# Substitutions in a minibinder designed against Marinitoga Csm2

Target sequence: MSIDNVVNRIKNLKTFEDYDTEQMIKDAEIIAETAHKNGAKTNQIRKIHTHITKIYSAVSSRNLEDNIIPQDIKDEILFIKPLIAYNTVRNSNLSDLKRVLDPSIDKIKSIKSFEKFKKFYDSIVAYFKFYEENNKVNYKGGKR

Starting binder sequence: MDFEKYNIEQLKAIMDVLFDIQLNYDQNPPPGVTLLQVADWYSEADAVYEAKEEAAKKAEAAQ

In silico complex, binder last:
Amino acid sequence: MSIDNVVNRIKNLKTFEDYDTEQMIKDAEIIAETAHKNGAKTNQIRKIHTHITKIYSAVSSRNLEDNIIPQDIKDEILFIKPLIAYNTVRNSNLSDLKRVLDPSIDKIKSIKSFEKFKKFYDSIVAYFKFYEENNKVNYKGGKR
Amino acid sequence: MDFEKYNIEQLKAIMDVLFDIQLNYDQNPPPGVTLLQVADWYSEADAVYEAKEEAAKKAEAAQ
């Protein structure tokens, strides 16, 4: 299953909340494996996650009841796109991640959709760590 | 926090801990520490880590 299929599935969502959870987890694994194979570094992936986590902290602290994203939070979510673009120009290893995340951000319409997007990225990071650990077992002790 | 005093391997270990706290925060929040504080500490440690890793690459290339 290719990144193209994942991107198309996301583009066809009306809102990110509609992403089937089982398929989202399968897609997160594909994305993580692809990013790892492309040479993405742990700290590159985690830097993006930490920015998403700061936005998530702001949402959680406000105790929002109506599923509506306040405008200042909506702006912060949109600013994830230029952050990814900037890091991808410097490190083309993130280009497939950008292809997935840009349309994902466009589908964040509500607090529930943002929370599901956070779980999606959490899953990508978790699988990336899994693939990272498998490769370290195969090449220990060499600098070359 | 002052992350400059740590070497690259110590920074990696610190960043792994801070990142695990971020991922598990909803299920197991550490007492007295907010999620924002943990995320900010990670960003600070990462900035120092990147600077030290670049310096190490330059020193290795000079040999």

The target is the type III-A CRISPR-associated protein Csm2 from Marinitoga, and the binder is a 63-residue minibinder. The site is helical and basic, with target Arg46, Lys47, Lys54 and Lys129 lying among His49, Thr50, Thr53, Tyr56 and Val125. The binder meets it with helix 1, which includes positions 10 to 26, and helix 2, which includes positions 35 to 50.

All structures and outcomes here are computed, and none is measured. Each mutant carries substitutions in the binder and is made from, and compared with, the best design so far.

## D16R and S43G

Binder Asp16 forms a salt bridge with target Arg46, and binder Ser43 hydrogen-bonds to target Lys54. According to the prediction, the mutant binds far worse than the starting design. No reliable complex emerges. Arginine probably repels target Arg46, and glycine may weaken helix 2, but the effects cannot be separated.

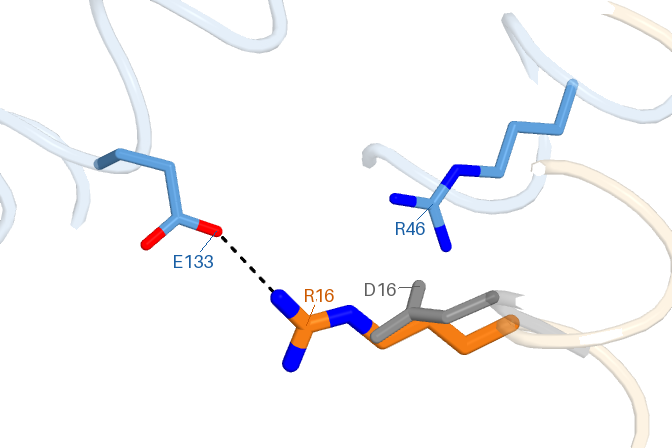
Close-up of D16R, with the old side chain gray, the new one orange, and target Arg46 and Glu133 blue. Each close-up shows one of several predicted models, with close polar atoms joined by dashes; the text counts only contacts that most of the models share.

## F19R and D26E

Binder Phe19 rests against target Arg46, His49 and Val125, while binder Asp26 lies against target Tyr56 and hydrogen-bonds to it. These substitutions yield a much looser predicted binder. Its placement is uncertain. Arginine would bring positive charge beside target Arg46, and the longer glutamate may misalign the hydrogen bond.

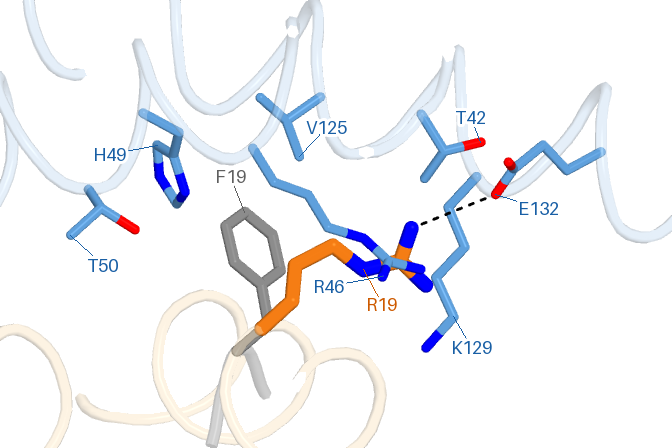
F19R among target residues including Arg46, His49, Val125 and Lys129.

## Q22E and L23P

In helix 1, Gln22 hydrogen-bonds to target Thr50 and Leu23 contacts target Asp122. The computed verdict is that the pair strongly destabilizes binding. No dependable pose results. Proline likely disrupts the helix, and glutamate cannot donate a hydrogen bond as glutamine can.

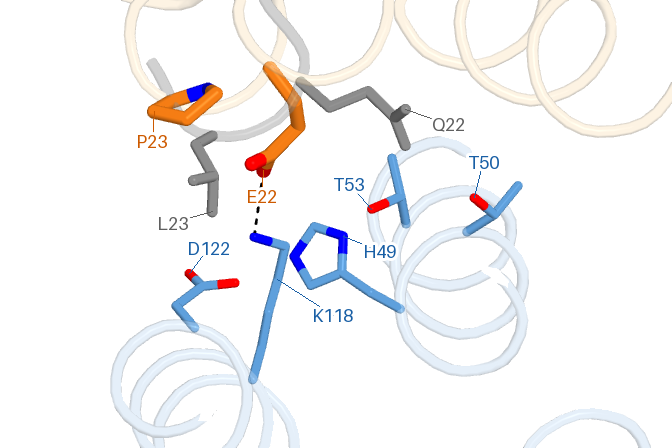
Q22E and L23P with target His49, Thr50, Thr53 and Asp122.

## F19L and L23Y

Binder Phe19 covers target Arg46, His49 and Val125, and one turn along, binder Leu23 meets target Asp122. All told, the mutant is predicted to bind far more weakly. Its contacts cannot be assigned. Leucine may underfill the space left by the ring, or tyrosine may place its hydroxyl unfavorably.

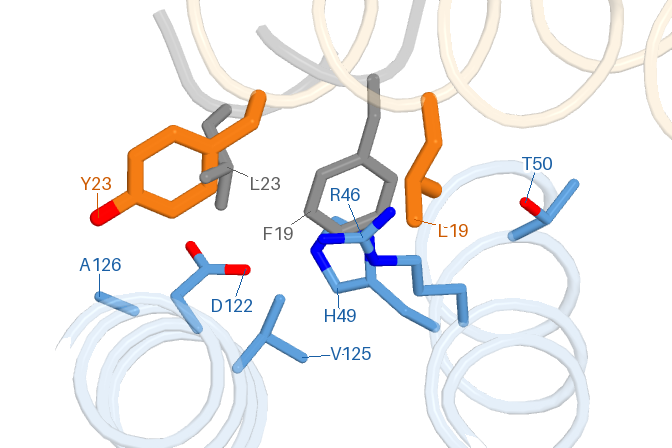
F19L and L23Y with target Arg46, His49, Asp122 and Val125.

## F19Y and Y49M

F19Y adds a hydroxyl to the ring facing target Arg46, His49 and Val125, and Y49M replaces a helix 2 residue that only grazes target Asn43. With both in place, binding is expected to decrease. Binder Tyr19 keeps the packing and adds a hydrogen bond to target His49, while binder Met49 stays peripheral. Binder Asp20 loses its salt bridge to target Lys129, so the new bond may come at the cost of the surrounding fit.

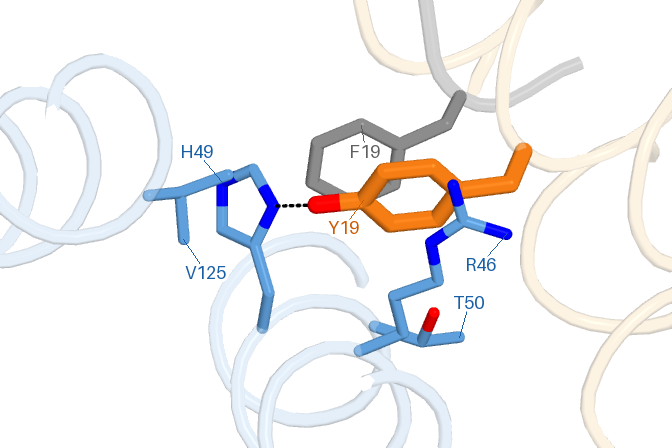
F19Y with target Arg46, His49, Thr50 and Val125.

## F19W and A39W

Tryptophan replaces both binder Phe19, beside target Arg46, His49 and Val125, and binder Ala39, which sits against target Lys54. The prediction has this mutant binding far worse. It finds no well-defined position, plausibly because one or both bulky indoles hold the helices off the surface.

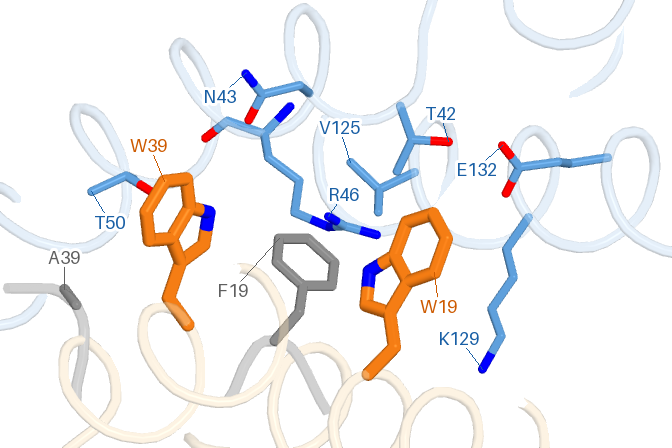
F19W and A39W with target residues including Arg46, Thr50 and Val125.

## F19Y and Y42F

Binder Phe19 contacts target Arg46, His49 and Val125, and binder Tyr42 lies over target Arg46 and Thr50. Applied together, the substitutions yield a looser binder in the model. Binder Phe42 retains its packing. Binder Tyr19 again hydrogen-bonds to target His49 but leaves target Val125, and binder Leu35 loses target Tyr56. The added hydroxyl may shift how the binder sits, although F19Y is never tested alone.

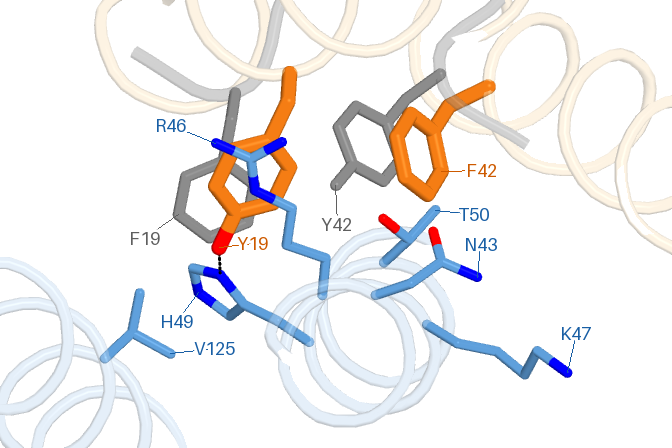
F19Y and Y42F with target Arg46, His49, Thr50 and Val125.

## D26L and D46W

Binder Asp26 hydrogen-bonds to target Tyr56, while binder Asp46 hydrogen-bonds to target Asn43 and pairs with target Lys47. The change is computed to be strongly destabilizing for binding. Binder Leu26 hardly reaches the tyrosine, and binder Trp46 merely leans on its predecessor's partners. Binder Glu50 also loses its salt bridge to target Lys47. Nonpolar bulk appears to be a poor replacement for these polar interactions.

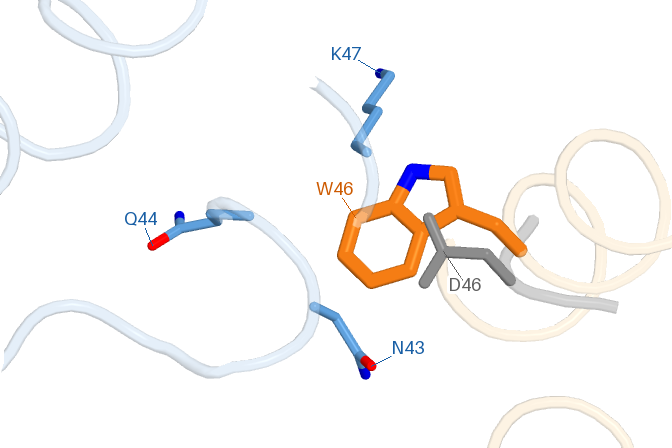
D46W with target Asn43, Gln44 and Lys47.

## Q22Y and D46E

Binder Gln22 bonds to target Thr50, and binder Asp46 engages target Asn43 and Lys47. Overall, predicted binding is much weaker. The model settles on no clear arrangement. Tyrosine may be too large for position 22, and glutamate, though it keeps the charge, may overreach at position 46.

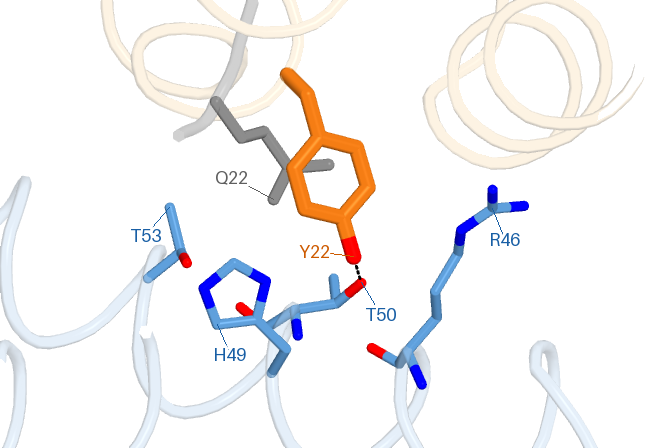
Q22Y with target Arg46, His49, Thr50 and Thr53.

## F19Y and Q22R

On helix 1, Phe19 meets target Arg46, His49 and Val125, and Gln22 hydrogen-bonds to target Thr50. Once both are replaced, binding is expected to fall sharply. No trustworthy pose remains. The other F19Y mutants fare less badly, which suggests that arginine is poorly tolerated against this basic surface.

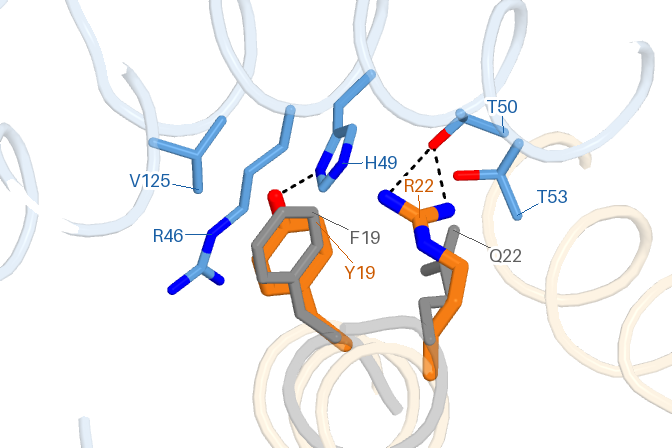
F19Y and Q22R with target Arg46, His49, Thr50 and Thr53.

## Q22M and D40N

Binder Gln22 hydrogen-bonds to target Thr50, and binder Asp40 forms a salt bridge with target Lys54. According to the prediction, the mutant binds better than the starting design, and both substitutions are carried forward. Binder Met22 nestles against target Thr50 and Thr53, while binder Asn40 holds target Lys54 through a hydrogen bond. The flexible, nonpolar methionine plausibly suits the threonine methyl groups, though neither substitution can be credited alone.

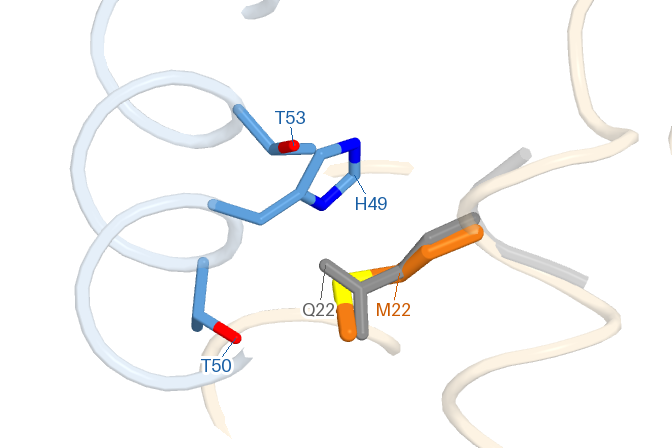
Q22M with target His49, Thr50 and Thr53.

## L35F and L36Y

In helix 2, Leu35 fits against target Thr53, Tyr56 and Ser57, and Leu36 against target Lys54. The aromatic replacements yield a far looser predicted binder than the best design so far. The new contacts are uncertain, but rigid rings may crowd a surface that accommodates leucine.

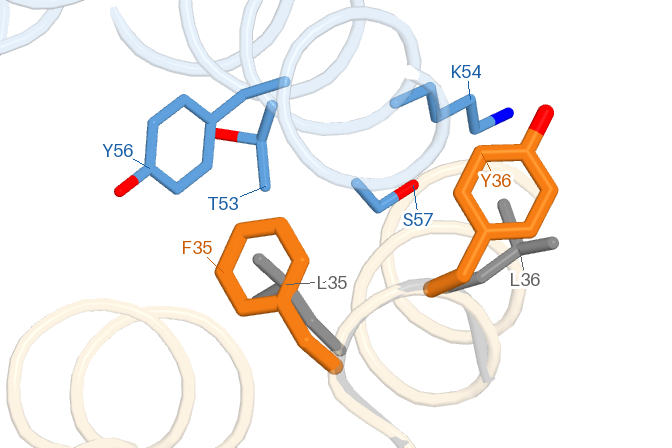
L35F and L36Y, overlaid on the earlier design's pose, with target Thr53, Lys54, Tyr56 and Ser57.

## Q10E and L23F

Binder Gln10 makes no persistent target contact, and binder Leu23 now touches target Asp122 and Val125. The computed verdict is stabilizing for binding, and both substitutions join Q22M and D40N in the best design so far. Binder Phe23 keeps the same partners and binder Glu10 gains none, so the contacts do not explain the improvement. The ring may fill the space better, or the added negative charge may favor the basic target from a distance.

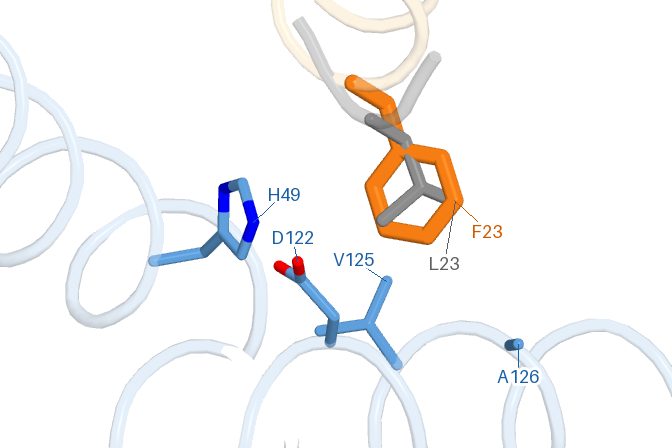
L23F with target His49, Asp122, Val125 and Ala126.

## D20Y and L36N

Binder Asp20 now only brushes target Lys129, while binder Leu36 lies along target Lys54. All told, the mutant is modelled as binding more weakly. Binder Tyr20 finds no stable partner, and binder Asn36 makes only glancing contact with target Lys54 and Ser57. Lost packing on the lysine's hydrocarbon stem and lost negative charge may both contribute.

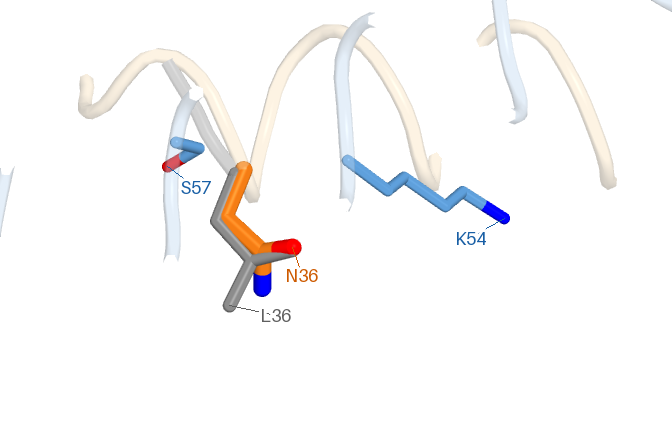
L36N with target Lys54 and Ser57.

## L35T and E50V

Binder Leu35 contacts target Thr53, Tyr56 and Ser57, while binder Glu50 hydrogen-bonds to target Asn43 and pairs with target Lys47. With these substitutions, binding is expected to decrease greatly. Binder Thr35 scarcely reaches target Thr53, and binder Val50 only skims target Asn43, although binder Phe23 gains contact with target His49. The shorter side chains probably loosen both ends of the helix 2 interface.

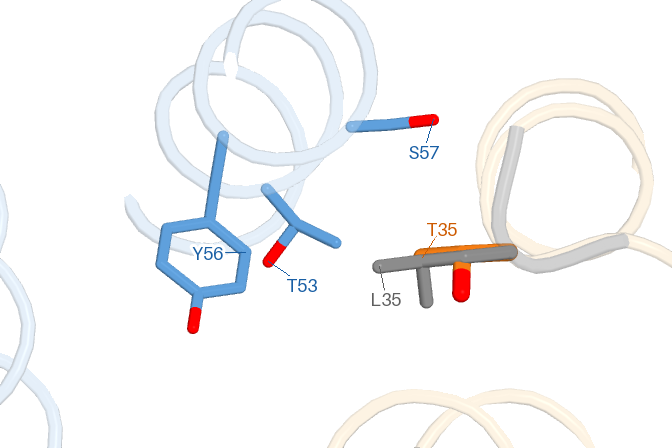
L35T with target Thr53, Tyr56 and Ser57.

## F19P and D26S

Binder Phe19 sits on target Arg46, His49 and Val125, and binder Asp26 bonds to target Tyr56. The mutant is predicted to bind far worse than the best design so far. No credible complex forms. Proline removes the aromatic ring and likely distorts helix 1, while serine may be too short to reach the tyrosine.

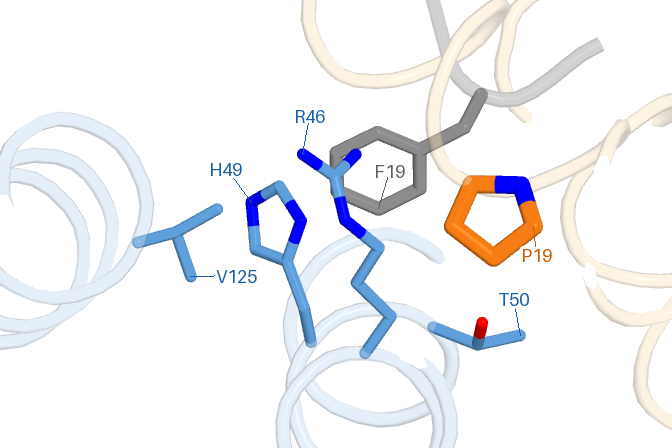
F19P with target Arg46, His49, Thr50 and Val125.

## D20E and E50Y

Binder Asp20 is marginally in touch with target Lys129, and binder Glu50 engages target Asn43 and Lys47. Applied to this binder, the pair yields looser predicted binding. Binder Glu20 forms a salt bridge with target Lys129, and binder Phe23 picks up target His49. Binder Tyr50, however, only grazes target Arg90. The polar contacts lost at position 50 seem to outweigh the gains.

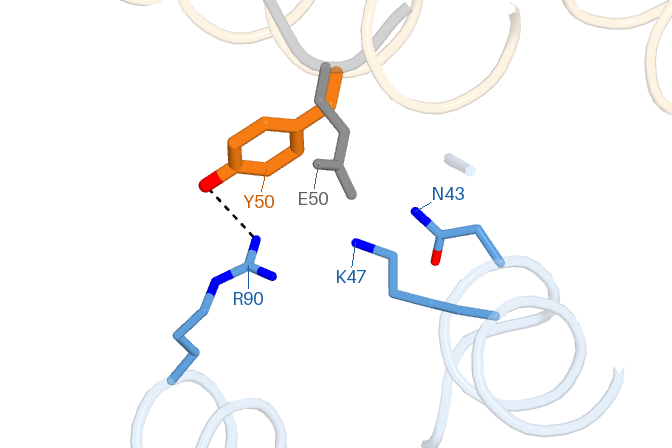
E50Y with target Asn43, Lys47 and Arg90.

## M22V and F23N

Binder Met22 spans target Thr50 and Thr53, and binder Phe23 covers target Asp122 and Val125. The change is computed to destabilize binding. Binder Val22 retains only target Thr53, and binder Asn23 just brushes target His49. Elsewhere, binder Tyr49 settles against target Asn43, and binder Glu50 and Glu53 gain salt bridges to target Arg90 and Lys41, respectively. These additions apparently fail to offset the reduced packing of helix 1.

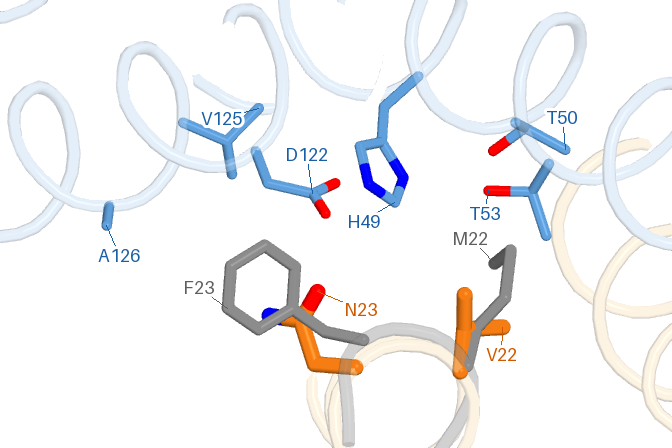
M22V and F23N with target His49, Thr50, Thr53, Asp122 and Val125.

## L36F and Y42K

Binder Leu36 rests on target Lys54, and binder Tyr42 on target Arg46 and Thr50. On balance, the mutant is predicted to bind more weakly. Binder Phe36 moves to target Ser57, while binder Lys42 contacts and hydrogen-bonds to target Thr50 but leaves Arg46. Binder Asp26 and Ser43 lose their hydrogen bonds to the target, and binder Asp46 loses its salt bridge, suggesting a shift across the interface.

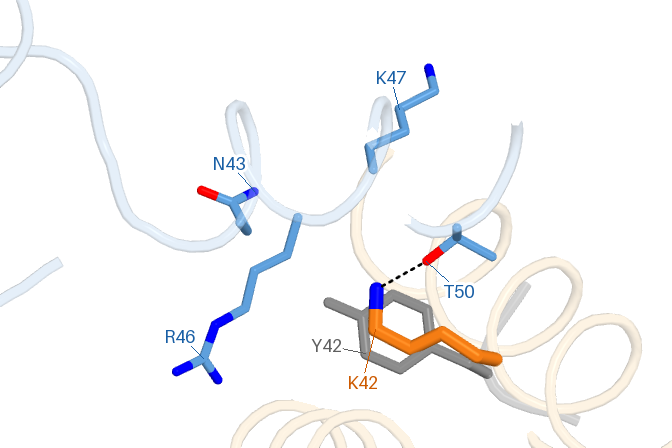
Y42K with target Asn43, Arg46, Lys47 and Thr50.

## The design with Q10E, Q22M, L23F and D40N

The best design overall carries Q10E, Q22M, L23F and D40N. It is predicted to bind better than the starting design, and its interface is modelled with confidence.

Final binder sequence: MDFEKYNIEELKAIMDVLFDIMFNYDQNPPPGVTLLQVANWYSEADAVYEAKEEAAKKAEAAQ

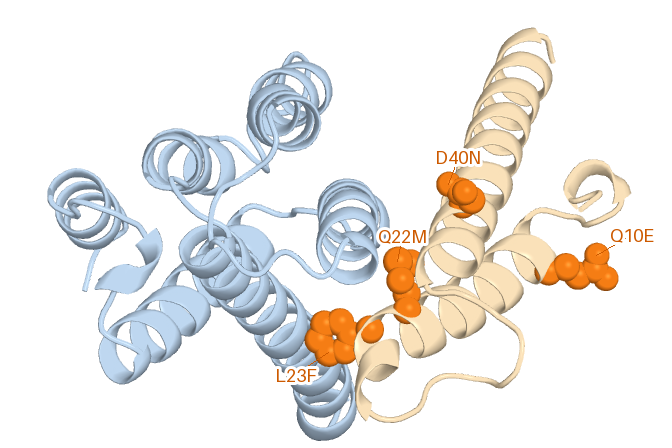
The whole final complex, with the target pale blue, the binder pale orange, and side chains that differ from the start as orange spheres.

Because every mutant carries paired substitutions, preferences at single positions are inferences. On binder helix 1, the predictions favor nonpolar packing: Phe19 against target Arg46, His49 and Val125, Met22 across target Thr50 and Thr53, and Phe23 over target Asp122 and Val125. On helix 2, they favor Leu35 beside target Thr53, Tyr56 and Ser57, Leu36 and a small Ala39 along target Lys54, and an aromatic Tyr42 over target Arg46 and Thr50.

Around this packing, the predictions favor acidic binder side chains: Asp16 for target Arg46, Asp26 for target Tyr56, and Asp46 and Glu50 for target Asn43 and Lys47. Not every basic residue seems to need a salt bridge. Binder Asn40 and Ser43 serve target Lys54 with hydrogen bonds, and the final design hardly engages target Lys129.

The predictions disfavor mutants that put proline or glycine in the binder's helices, add positive charge facing the site, enlarge positions 35, 36 or 39, or replace Phe19. They also disfavor giving up established packing or the acids facing target Lys47, even when new contacts appear elsewhere.